# A minibinder against a TerB family protein

An arginine sits on a loop just past the end of a helix, marking one edge of the binding site on this TerB family tellurite resistance protein from Cytophagales. The sequence used here may be one domain of the protein, and its partner is an 81-residue helical minibinder. All structures are computer models, and every binding outcome is predicted from them rather than measured.

Target sequence: MEDNIKNHLKALIQLSIIDRDFGQPEKSYVYTIGKANRVPEKEIDVLVGEVLNTKENSEVNFQGLLSEERFDYLYDVIQLMKIDGEVFLTEIRYCEDVAEKLGYDKKVVKKMSSRIYGDPSITGNREALMKEANKYLNK

Starting binder: GESEEEQRERIMRLVREMRELIKKIFQAKDGEQEELLDELEEALQKLKEVAKGGPFWRRFFPAIVIVYDMIYKVRKRLRSQ

Here is the predicted structure of the unmutated complex.
């Protein structure tokens, strides 16, 4: 399967259950991302079922991502990790693994986590965030 | 000023309005989404104004983030067409 958005959704679902149940608000965020990208709800349900029925996290990979897509996926993973205000070390490590698969040095996770604020009015300009994250793209 | 019950009622009215707008947005064709997104963003700003600095901010903060990010993503998709 070469569908980047479905692999992204799978990564988000796996992150949301590392040290907790798949509950609100993580569930709302995952479904909102999928629907915003025109993924039918039934297909999201299937992905959720696959992740919840597997005892091991499966590897997610991406192919042919544009620069903006890499940043959007990185942003989503970090925002989901922080969405209920509690962050676990295992979640940080998972985000670092995903960031490397997106083409970033793993240090980007801590840098962007300090910049992606919960209040959207403080977080500010997505373009400026992307410019900062791009400093961590591996060559 | 406004009692906590009055503030809660205003917030819940806005939340219901936003929920209905979100349903419409996801059911709408691309050409119909722009005006609905503008309406949703207006409701989101009202919710932030009512809730910020008060006893309900922490409870509704995740929803505010989710809707803000949703608006961004849908608008981005519309621009790329």
């Amino acid at each position: 399967m070469e569908d980047n958005i479905k692999n992204h959704l799978k990564a988000l679902i796996q992150l949301s259950i590392i040290d907790r149940d798949f509950g609100q608000p993580e569930k709302s965020y995952v479904y909102t991302i999928g629907k915003a990208n025109r993924v039918p709800e039934k297909e999201i349900d299937v992905l959720v079922g696959e992740v919840l029925n597997t005892k091991e996290n499966s590897e997610v990979n991406f192919q042919g991502l544009l620069s903006e897509e890499r940043f959007d996926y990185l942003y989503d993973v970090i925002q989901l990790m922080k969405i209920d205000g509690e962050v676990f070390l295992t979640e940080i490590r998972y985000c670092e693994d995903v960031a490397e698969k997106l083409g970033y040095d793993k240090k980007v996770v801590k840098k962007m986590s300090s910049r992606i604020y919960g209040d959207p009015s403080i977080t500010g300009n997505r373009e400026a965030l992307m410019k900062e994250a791009n400093k961590y793209l591996n060559k | 000023g406004e009692s906590e019950e009055e503030q809660r009622e205003r917030i819940m009215r806005l939340v219901r309005e936003m929920r209905e707008l979100i349903k419409k947005i996801f059911q709408a064709k691309d050409g119909e989404q722009e005006e609905l997104l503008d309406e949703l963003e207006e409701a989101l700003q009202k919710l932030k104004e009512v809730a910020k600095g008060g006893p309900f901010w922490r409870r509704f903060f995740p929803a505010i983030v989710i809707v803000y990010d949703m608006i961004y993503k849908v608008r981005k998709r519309l621009r790329s067409q």

The arginine is the target's Arg38, and the binder meets it with Phe26, Ala28, Asp30 and Arg77. The binder's third helix lies across the target's helical surface from Pro25 to Ala36 and also reaches its Gly118–Pro120 loop. Each mutant is built on and compared with the template, the best design up to that point. Mutations always refer to the binder.

## 1. Y68E

Following Y68E, the complex shows impaired predicted binding. Tyr68, on the third helix, rests against the target's Pro120, whereas the glutamate lies against Ile122. Binder Val65 also loses Pro120, and Phe61 loses the target's Gly118. Aromatic rings pair well with proline, so removing this one probably loosens the fit around the loop. The template stays as it is.

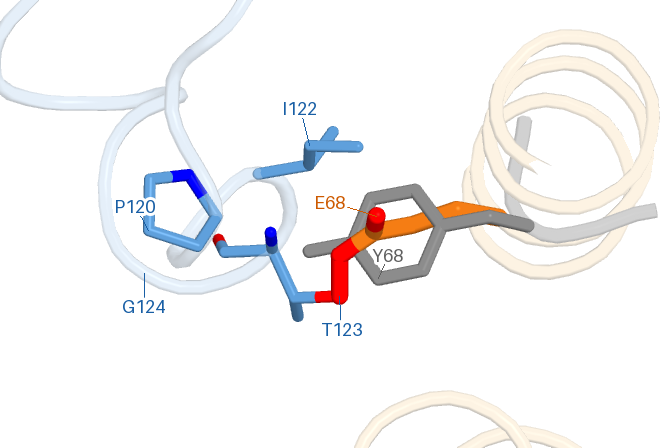
Y68E near target Pro120 and Ile122, with the old side chain gray, the new one orange and target residues blue. Throughout, dashed lines are the polar contacts of just the one model drawn; only those that persist from model to model count as bonds in the text.

## 2. F26M, Q33R and R77Y

Computationally, the binder carrying F26M, Q33R and R77Y binds less well than the template. Phe26, on the first helix, had touched the target's Lys35 and made a backbone hydrogen bond to Arg38. Neither Met26 nor Arg33, on the second helix, holds a lasting contact. Tyr77, late in the third helix, lies against target Ala36 and hydrogen-bonds to Arg38, but the binder shifts, and its Ala28 and Asp30 let go of that arginine. The blame cannot be divided, and all three mutations are dropped.

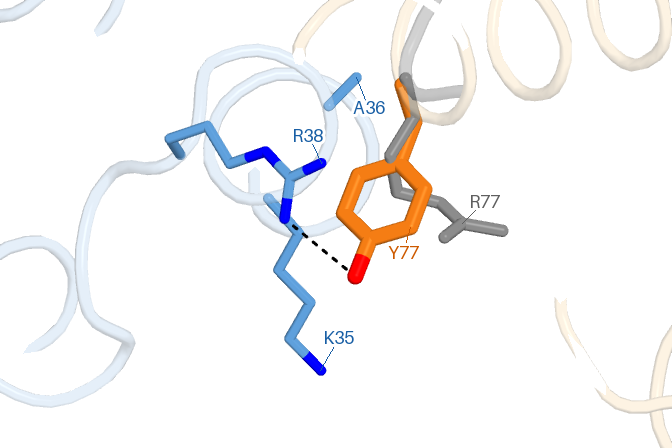
R77Y beside target Lys35, Ala36 and Arg38, with the old binder superimposed on the new pose.

## 3. D69H

The D69H mutant's predicted affinity falls sharply. Asp69, midway along the third helix, hydrogen-bonds to the target's Tyr29 and Tyr75 and forms a salt bridge with Arg126. With histidine there, the model cannot place the binder reliably, so there are no new contacts to read. A rigid, partly polar ring may simply fit this space badly. Asp69 stays.

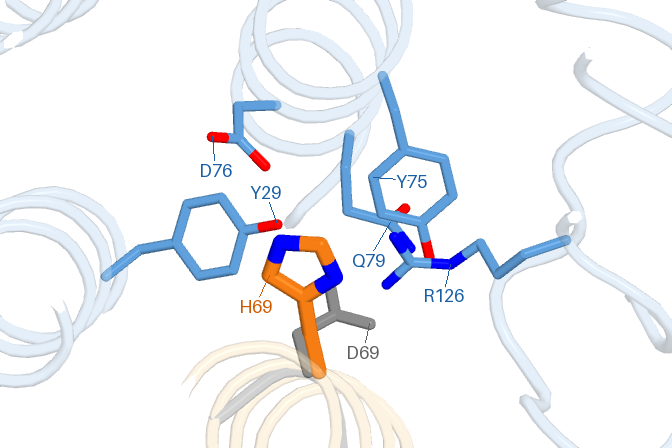
D69H among target Tyr29, Tyr75, Asp76 and Arg126, with the mutant superimposed on the template's pose.

## 4. E5A, F61Y and Y68E

With E5A, F61Y and Y68E together, predicted binding rises above the template's. Position 5 is clear of the target before and after. Phe61, early in the third helix, lay against the target's Gly118 and Asp119; tyrosine keeps both, adds Pro120 and hydrogen-bonds to Asp119. Glu68 only grazes Pro120, and binder Asp69 loses the target's Tyr75.

Since Y68E was unfavorable alone, F61Y is a plausible source of the gain, but no mutant isolates it. All three mutations enter the template.

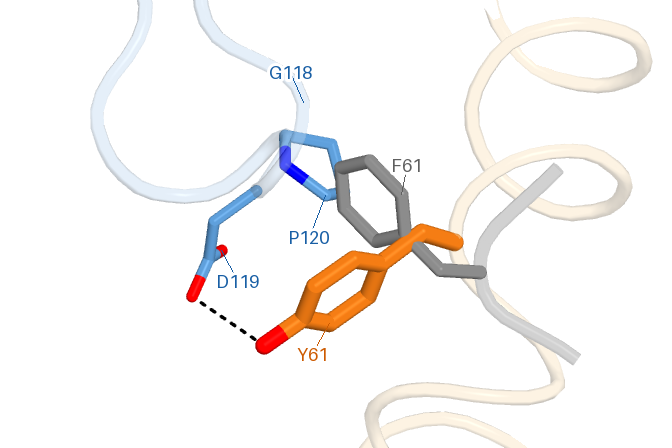
F61Y beside target Gly118, Asp119 and Pro120.

## 5. K29P

Following K29P, the modelled complex shows improved binding. Position 29 lies in the loop between the binder's first two helices, and lysine and proline alike only brush the target's Arg38, so the contacts do not explain the gain. Proline may stiffen the loop that presents Ala28 and Asp30 to the arginine, and it also removes a nearby positive charge. Pro29 is carried forward.

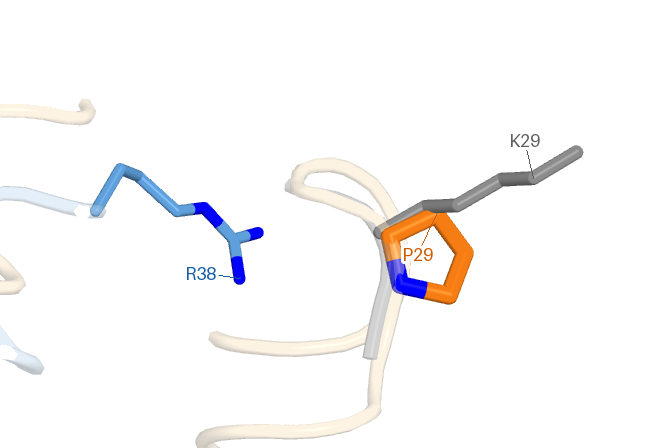
K29P near target Arg38.

## 6. Q33E

Computationally, the binder carrying Q33E binds far less well than the template. Gln33 hardly reaches the target's Arg38, while glutamate forms a salt bridge with it. Elsewhere, however, binder Phe26 loses target Ala36, and the hydrogen bonds from binder Tyr61 to Asp119 and from binder Asp69 to Tyr29 disappear. The new ion pair may pull the binder slightly out of register, costing more than it earns. Gln33 is retained.

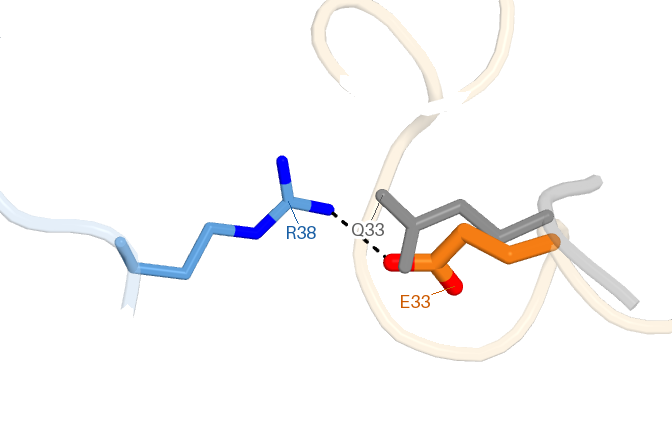
Q33E beside target Arg38.

## 7. F26Y

The F26Y mutant's predicted affinity drops steeply. Phe26 lies against the target's Lys35 and Ala36. Tyrosine keeps Lys35 and the backbone hydrogen bond to Arg38, but loses Ala36. Its hydroxyl gains no partner on the target and may be costly to bury, although so small a change in contacts hardly accounts for so large an effect. The template keeps Phe26.

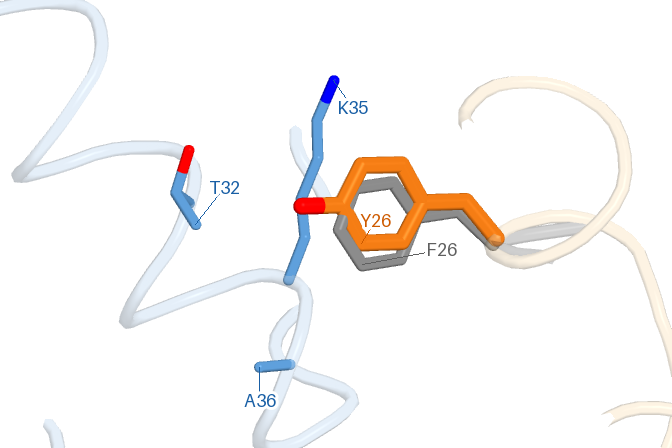
F26Y beside target Thr32, Lys35 and Ala36.

## 8. V65Q

With V65Q, computed binding is far below the template's. Val65, on the third helix, fits between the target's Gln79 and Pro120. Glutamine keeps Pro120 and hydrogen-bonds to the backbone of Tyr117 and Gly118, but gives up Gln79. The space seems to suit a compact nonpolar group, and the new bonds may not repay the cost of stripping water from an amide. Val65 stays.

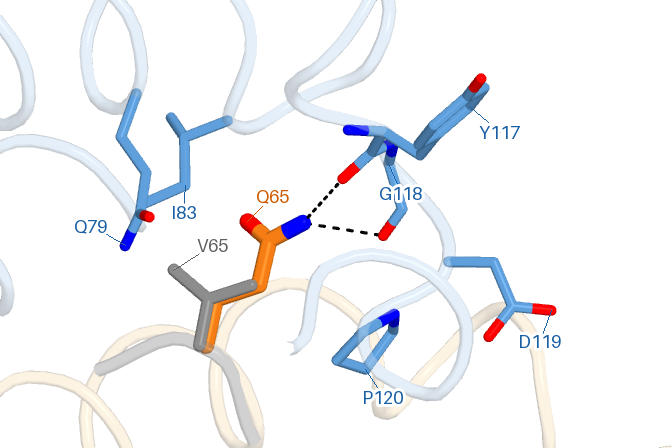
V65Q near target Gln79, Tyr117, Gly118 and Pro120.

## 9. K52F, M70A and K73N

Following K52F, M70A and K73N, the complex shows weaker predicted binding. In the loop before the third helix, Lys52 only skimmed the target's Ser121, and phenylalanine now settles against Asp119. Along the helix, Ala70 scarcely reaches target Thr32, which methionine had covered. Asn73 hydrogen-bonds to target Asn37 but surrenders the lysine's contacts with Ile33 and Ala36 and its salt bridge to Asp76. Binder Tyr61 also loses Asp119 and Pro120. Any of these changes could contribute, and none of the mutations is kept.

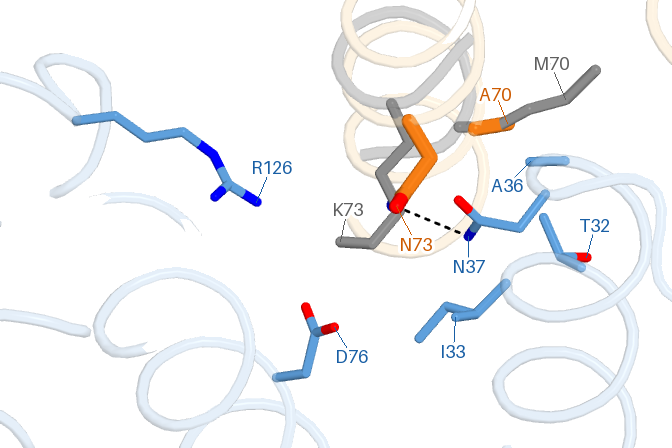
K73N and M70A near target Thr32, Ile33, Asn37 and Asp76.

## 10. F26W

Computationally, the binder carrying F26W binds about as well as the template. Tryptophan keeps the contacts with the target's Lys35 and Ala36 and extends to Thr32, while the backbone hydrogen bond to Arg38 is lost. Gain and loss may roughly cancel. Since a larger ring is tolerated, tyrosine's trouble was more likely its hydroxyl than its size. Phe26 remains.

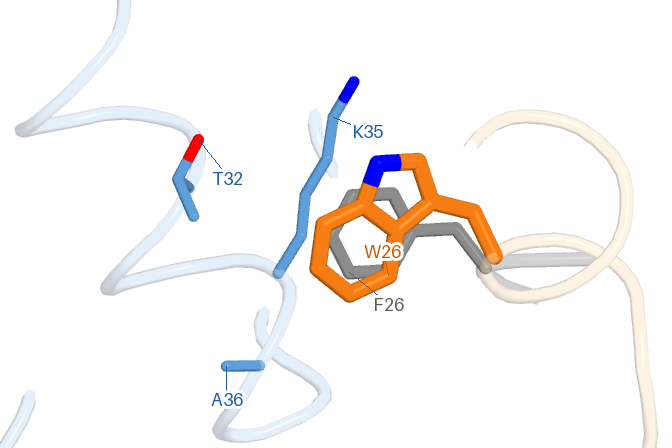
F26W beside target Thr32, Lys35 and Ala36.

## 11. R77L

The R77L mutant's predicted affinity is greatly reduced. Binder Arg77 hydrogen-bonds to the backbone of target Ala36, at the end of its helix, and lies against Arg38 despite their like charges. With leucine, the model finds no dependable arrangement of the complex. A short hydrocarbon side chain cannot make that hydrogen bond, which may be part of the reason. The template is unchanged.

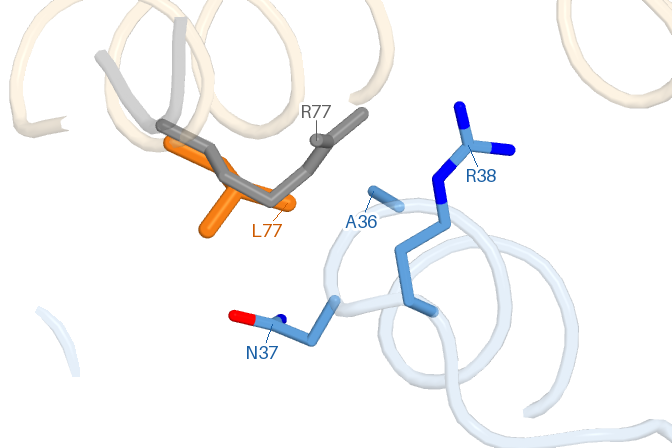
R77L near target Ala36, Asn37 and Arg38, with the mutant superimposed on the template's pose.

## 12. R77Q

With R77Q, predicted binding is far weaker than the template's. Again the binder's placement is too uncertain to yield contacts. Glutamine can donate hydrogen bonds, but it is shorter than arginine and may not reach the target's Ala36 carbonyl or cover Arg38. Polarity alone seems insufficient, and Arg77 stays.

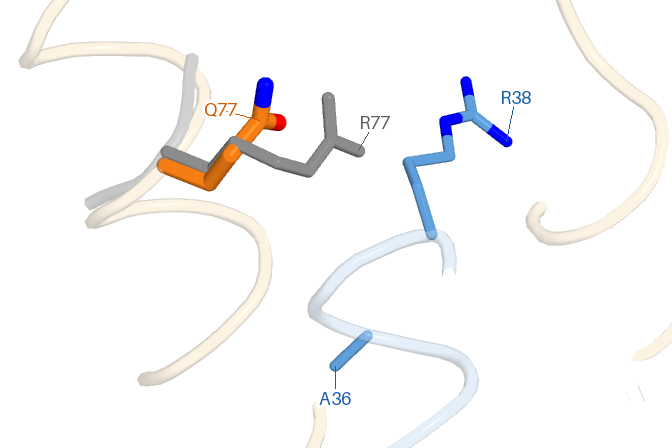
R77Q near target Ala36 and Arg38, with the mutant superimposed on the template's pose.

## 13. D69M

Following D69M, the complex shows stronger predicted binding. In this template, Asp69 hydrogen-bonds to the target's Tyr29 and pairs with Arg126, but it also sits close to the negative Asp76. Methionine trades these polar interactions for a snug fit against Tyr29, Thr32 and Ile33, while binder Tyr72 picks up a hydrogen bond to Arg126.

The likely benefit is a covered nonpolar patch and relief from charge repulsion. Histidine also removed the negative charge and fared badly, so a flexible, hydrophobic side chain appears to matter. Met69 joins the template.

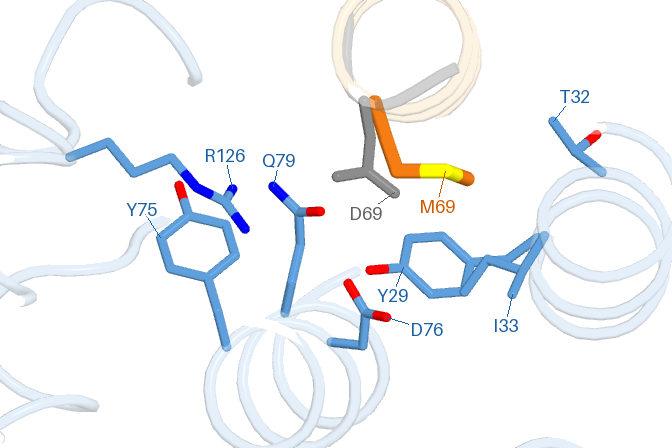
D69M among target Tyr29, Thr32, Ile33, Asp76 and Arg126.

## 14. R77M

Computationally, the binder carrying R77M binds much less well than the template. Methionine lies against the target's Asn37 and Arg38 but cannot hydrogen-bond to Ala36. Binder Phe26 and Ala28 lose their backbone bonds to Arg38, and Tyr61 loses its bond to target Asp119. Length without a polar tip seems unable to hold this end of the interface in place. Arg77 is retained.

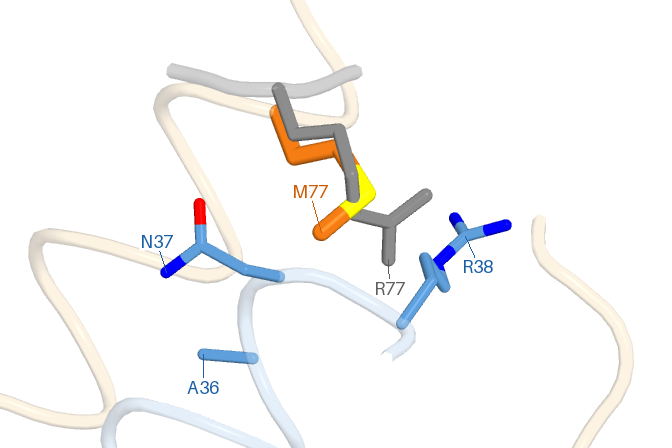
R77M beside target Ala36, Asn37 and Arg38.

## 15. I64K

The I64K mutant's predicted affinity decreases. Ile64, on the third helix, rests on the target's Pro120, and lysine leaves it for a salt bridge with Asp119. Binder Tyr61 now bonds to the backbone of Asp119 in place of its earlier link, and binder Glu68 comes close to that same negative residue. A probably exposed ion pair appears to be a poor exchange for nonpolar contact with the proline. Ile64 stays.

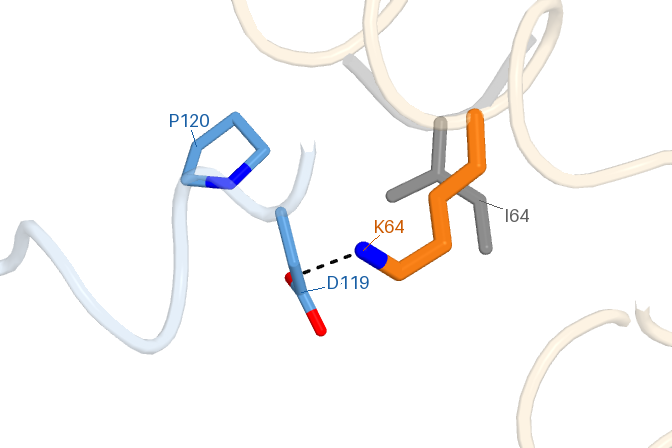
I64K beside target Asp119 and Pro120.

## 16. R77K

With R77K, computed binding falls far below the template's. The model gives no trustworthy placement, even though the positive charge is preserved. Lysine lacks arginine's flat guanidinium group, which can donate hydrogen bonds while stacking on another arginine, so it may bring repulsion from the target's Arg38 with little in return. The template keeps Arg77.

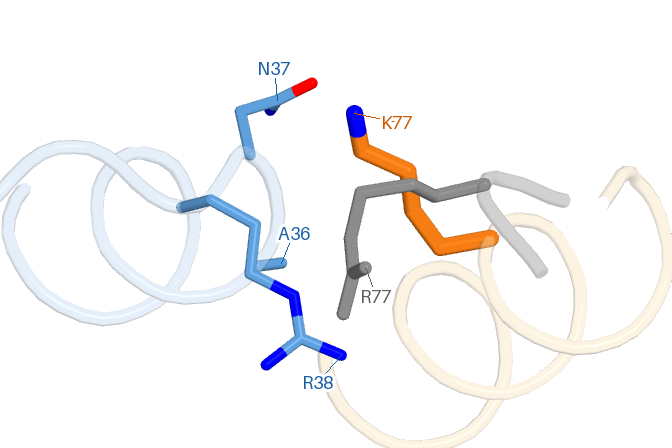
R77K near target Ala36, Asn37 and Arg38, with the mutant superimposed on the template's pose.

## 17. K52F, V65G and M69A

Following K52F, V65G and M69A, the complex shows severely impaired predicted binding. Phe52 reaches the target's Ser121, where lysine had no lasting contact. Gly65 retains only a trace of valine's contact with Gln79 and Pro120, and Ala69 leaves Tyr29 and Thr32 and merely skims Ile33. Binder Tyr61 also loses its hydrogen bond to Asp119. The mutations cannot be separated, but together they probably hollow out the interface, and glycine may weaken the helix. None is adopted.

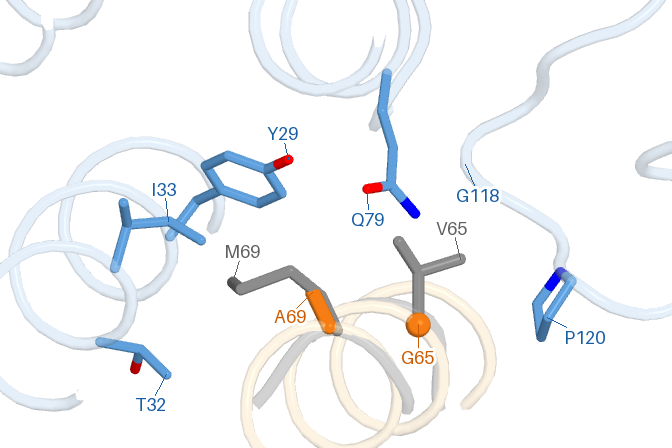
V65G and M69A near target Tyr29, Thr32, Ile33, Gln79 and Pro120.

## The final design

The best design is the template from mutant 13, carrying E5A, K29P, F61Y, Y68E and D69M. It is predicted to bind far better than the starting binder, with a confidently modelled interface.

Final binder: GESEAEQRERIMRLVREMRELIKKIFQAPDGEQEELLDELEEALQKLKEVAKGGPFWRRFYPAIVIVEMMIYKVRKRLRSQ

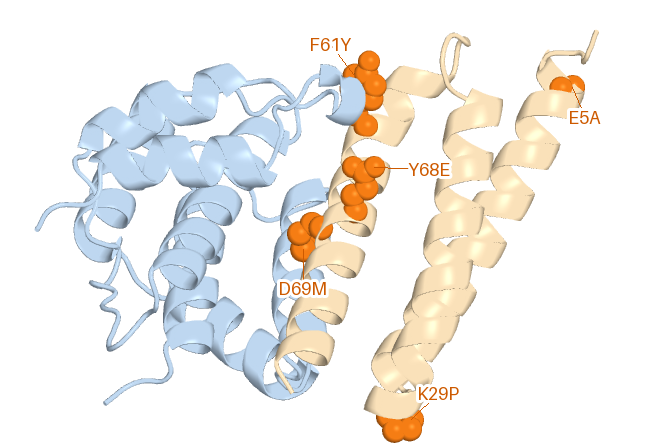
The final complex, with the target pale blue, the binder pale orange and side chains that differ from the start as orange spheres.

## What this target wants

The predictions favor a nonpolar center on the binder's third helix. Met69 covers the target's Tyr29, Thr32 and Ile33, flanked by binder Ile66 and Met70, while Ile64 and Val65 meet the target's Pro120. Binder Tyr61 suits the same loop, although its contribution was never isolated. Alongside, binder Tyr72, Lys73 and Lys76 make polar links to the target's Arg126, Asp76, Asp72 and Glu68, none tested by a single mutation.

Around the target's Arg38, the models favor arginine at binder position 77, where leucine, glutamine, methionine and lysine all do much worse. They also prefer phenylalanine or tryptophan at 26, and proline at 29 in the loop carrying Ala28 and Asp30.

The predictions argue against tyrosine at binder position 26, glutamate at 33, histidine at 69, and shrinking 65 and 69 together. They also discourage trading nonpolar contact at 64 or 65 for a salt bridge or hydrogen bonds: a new polar contact can look attractive and still accompany weaker predicted binding.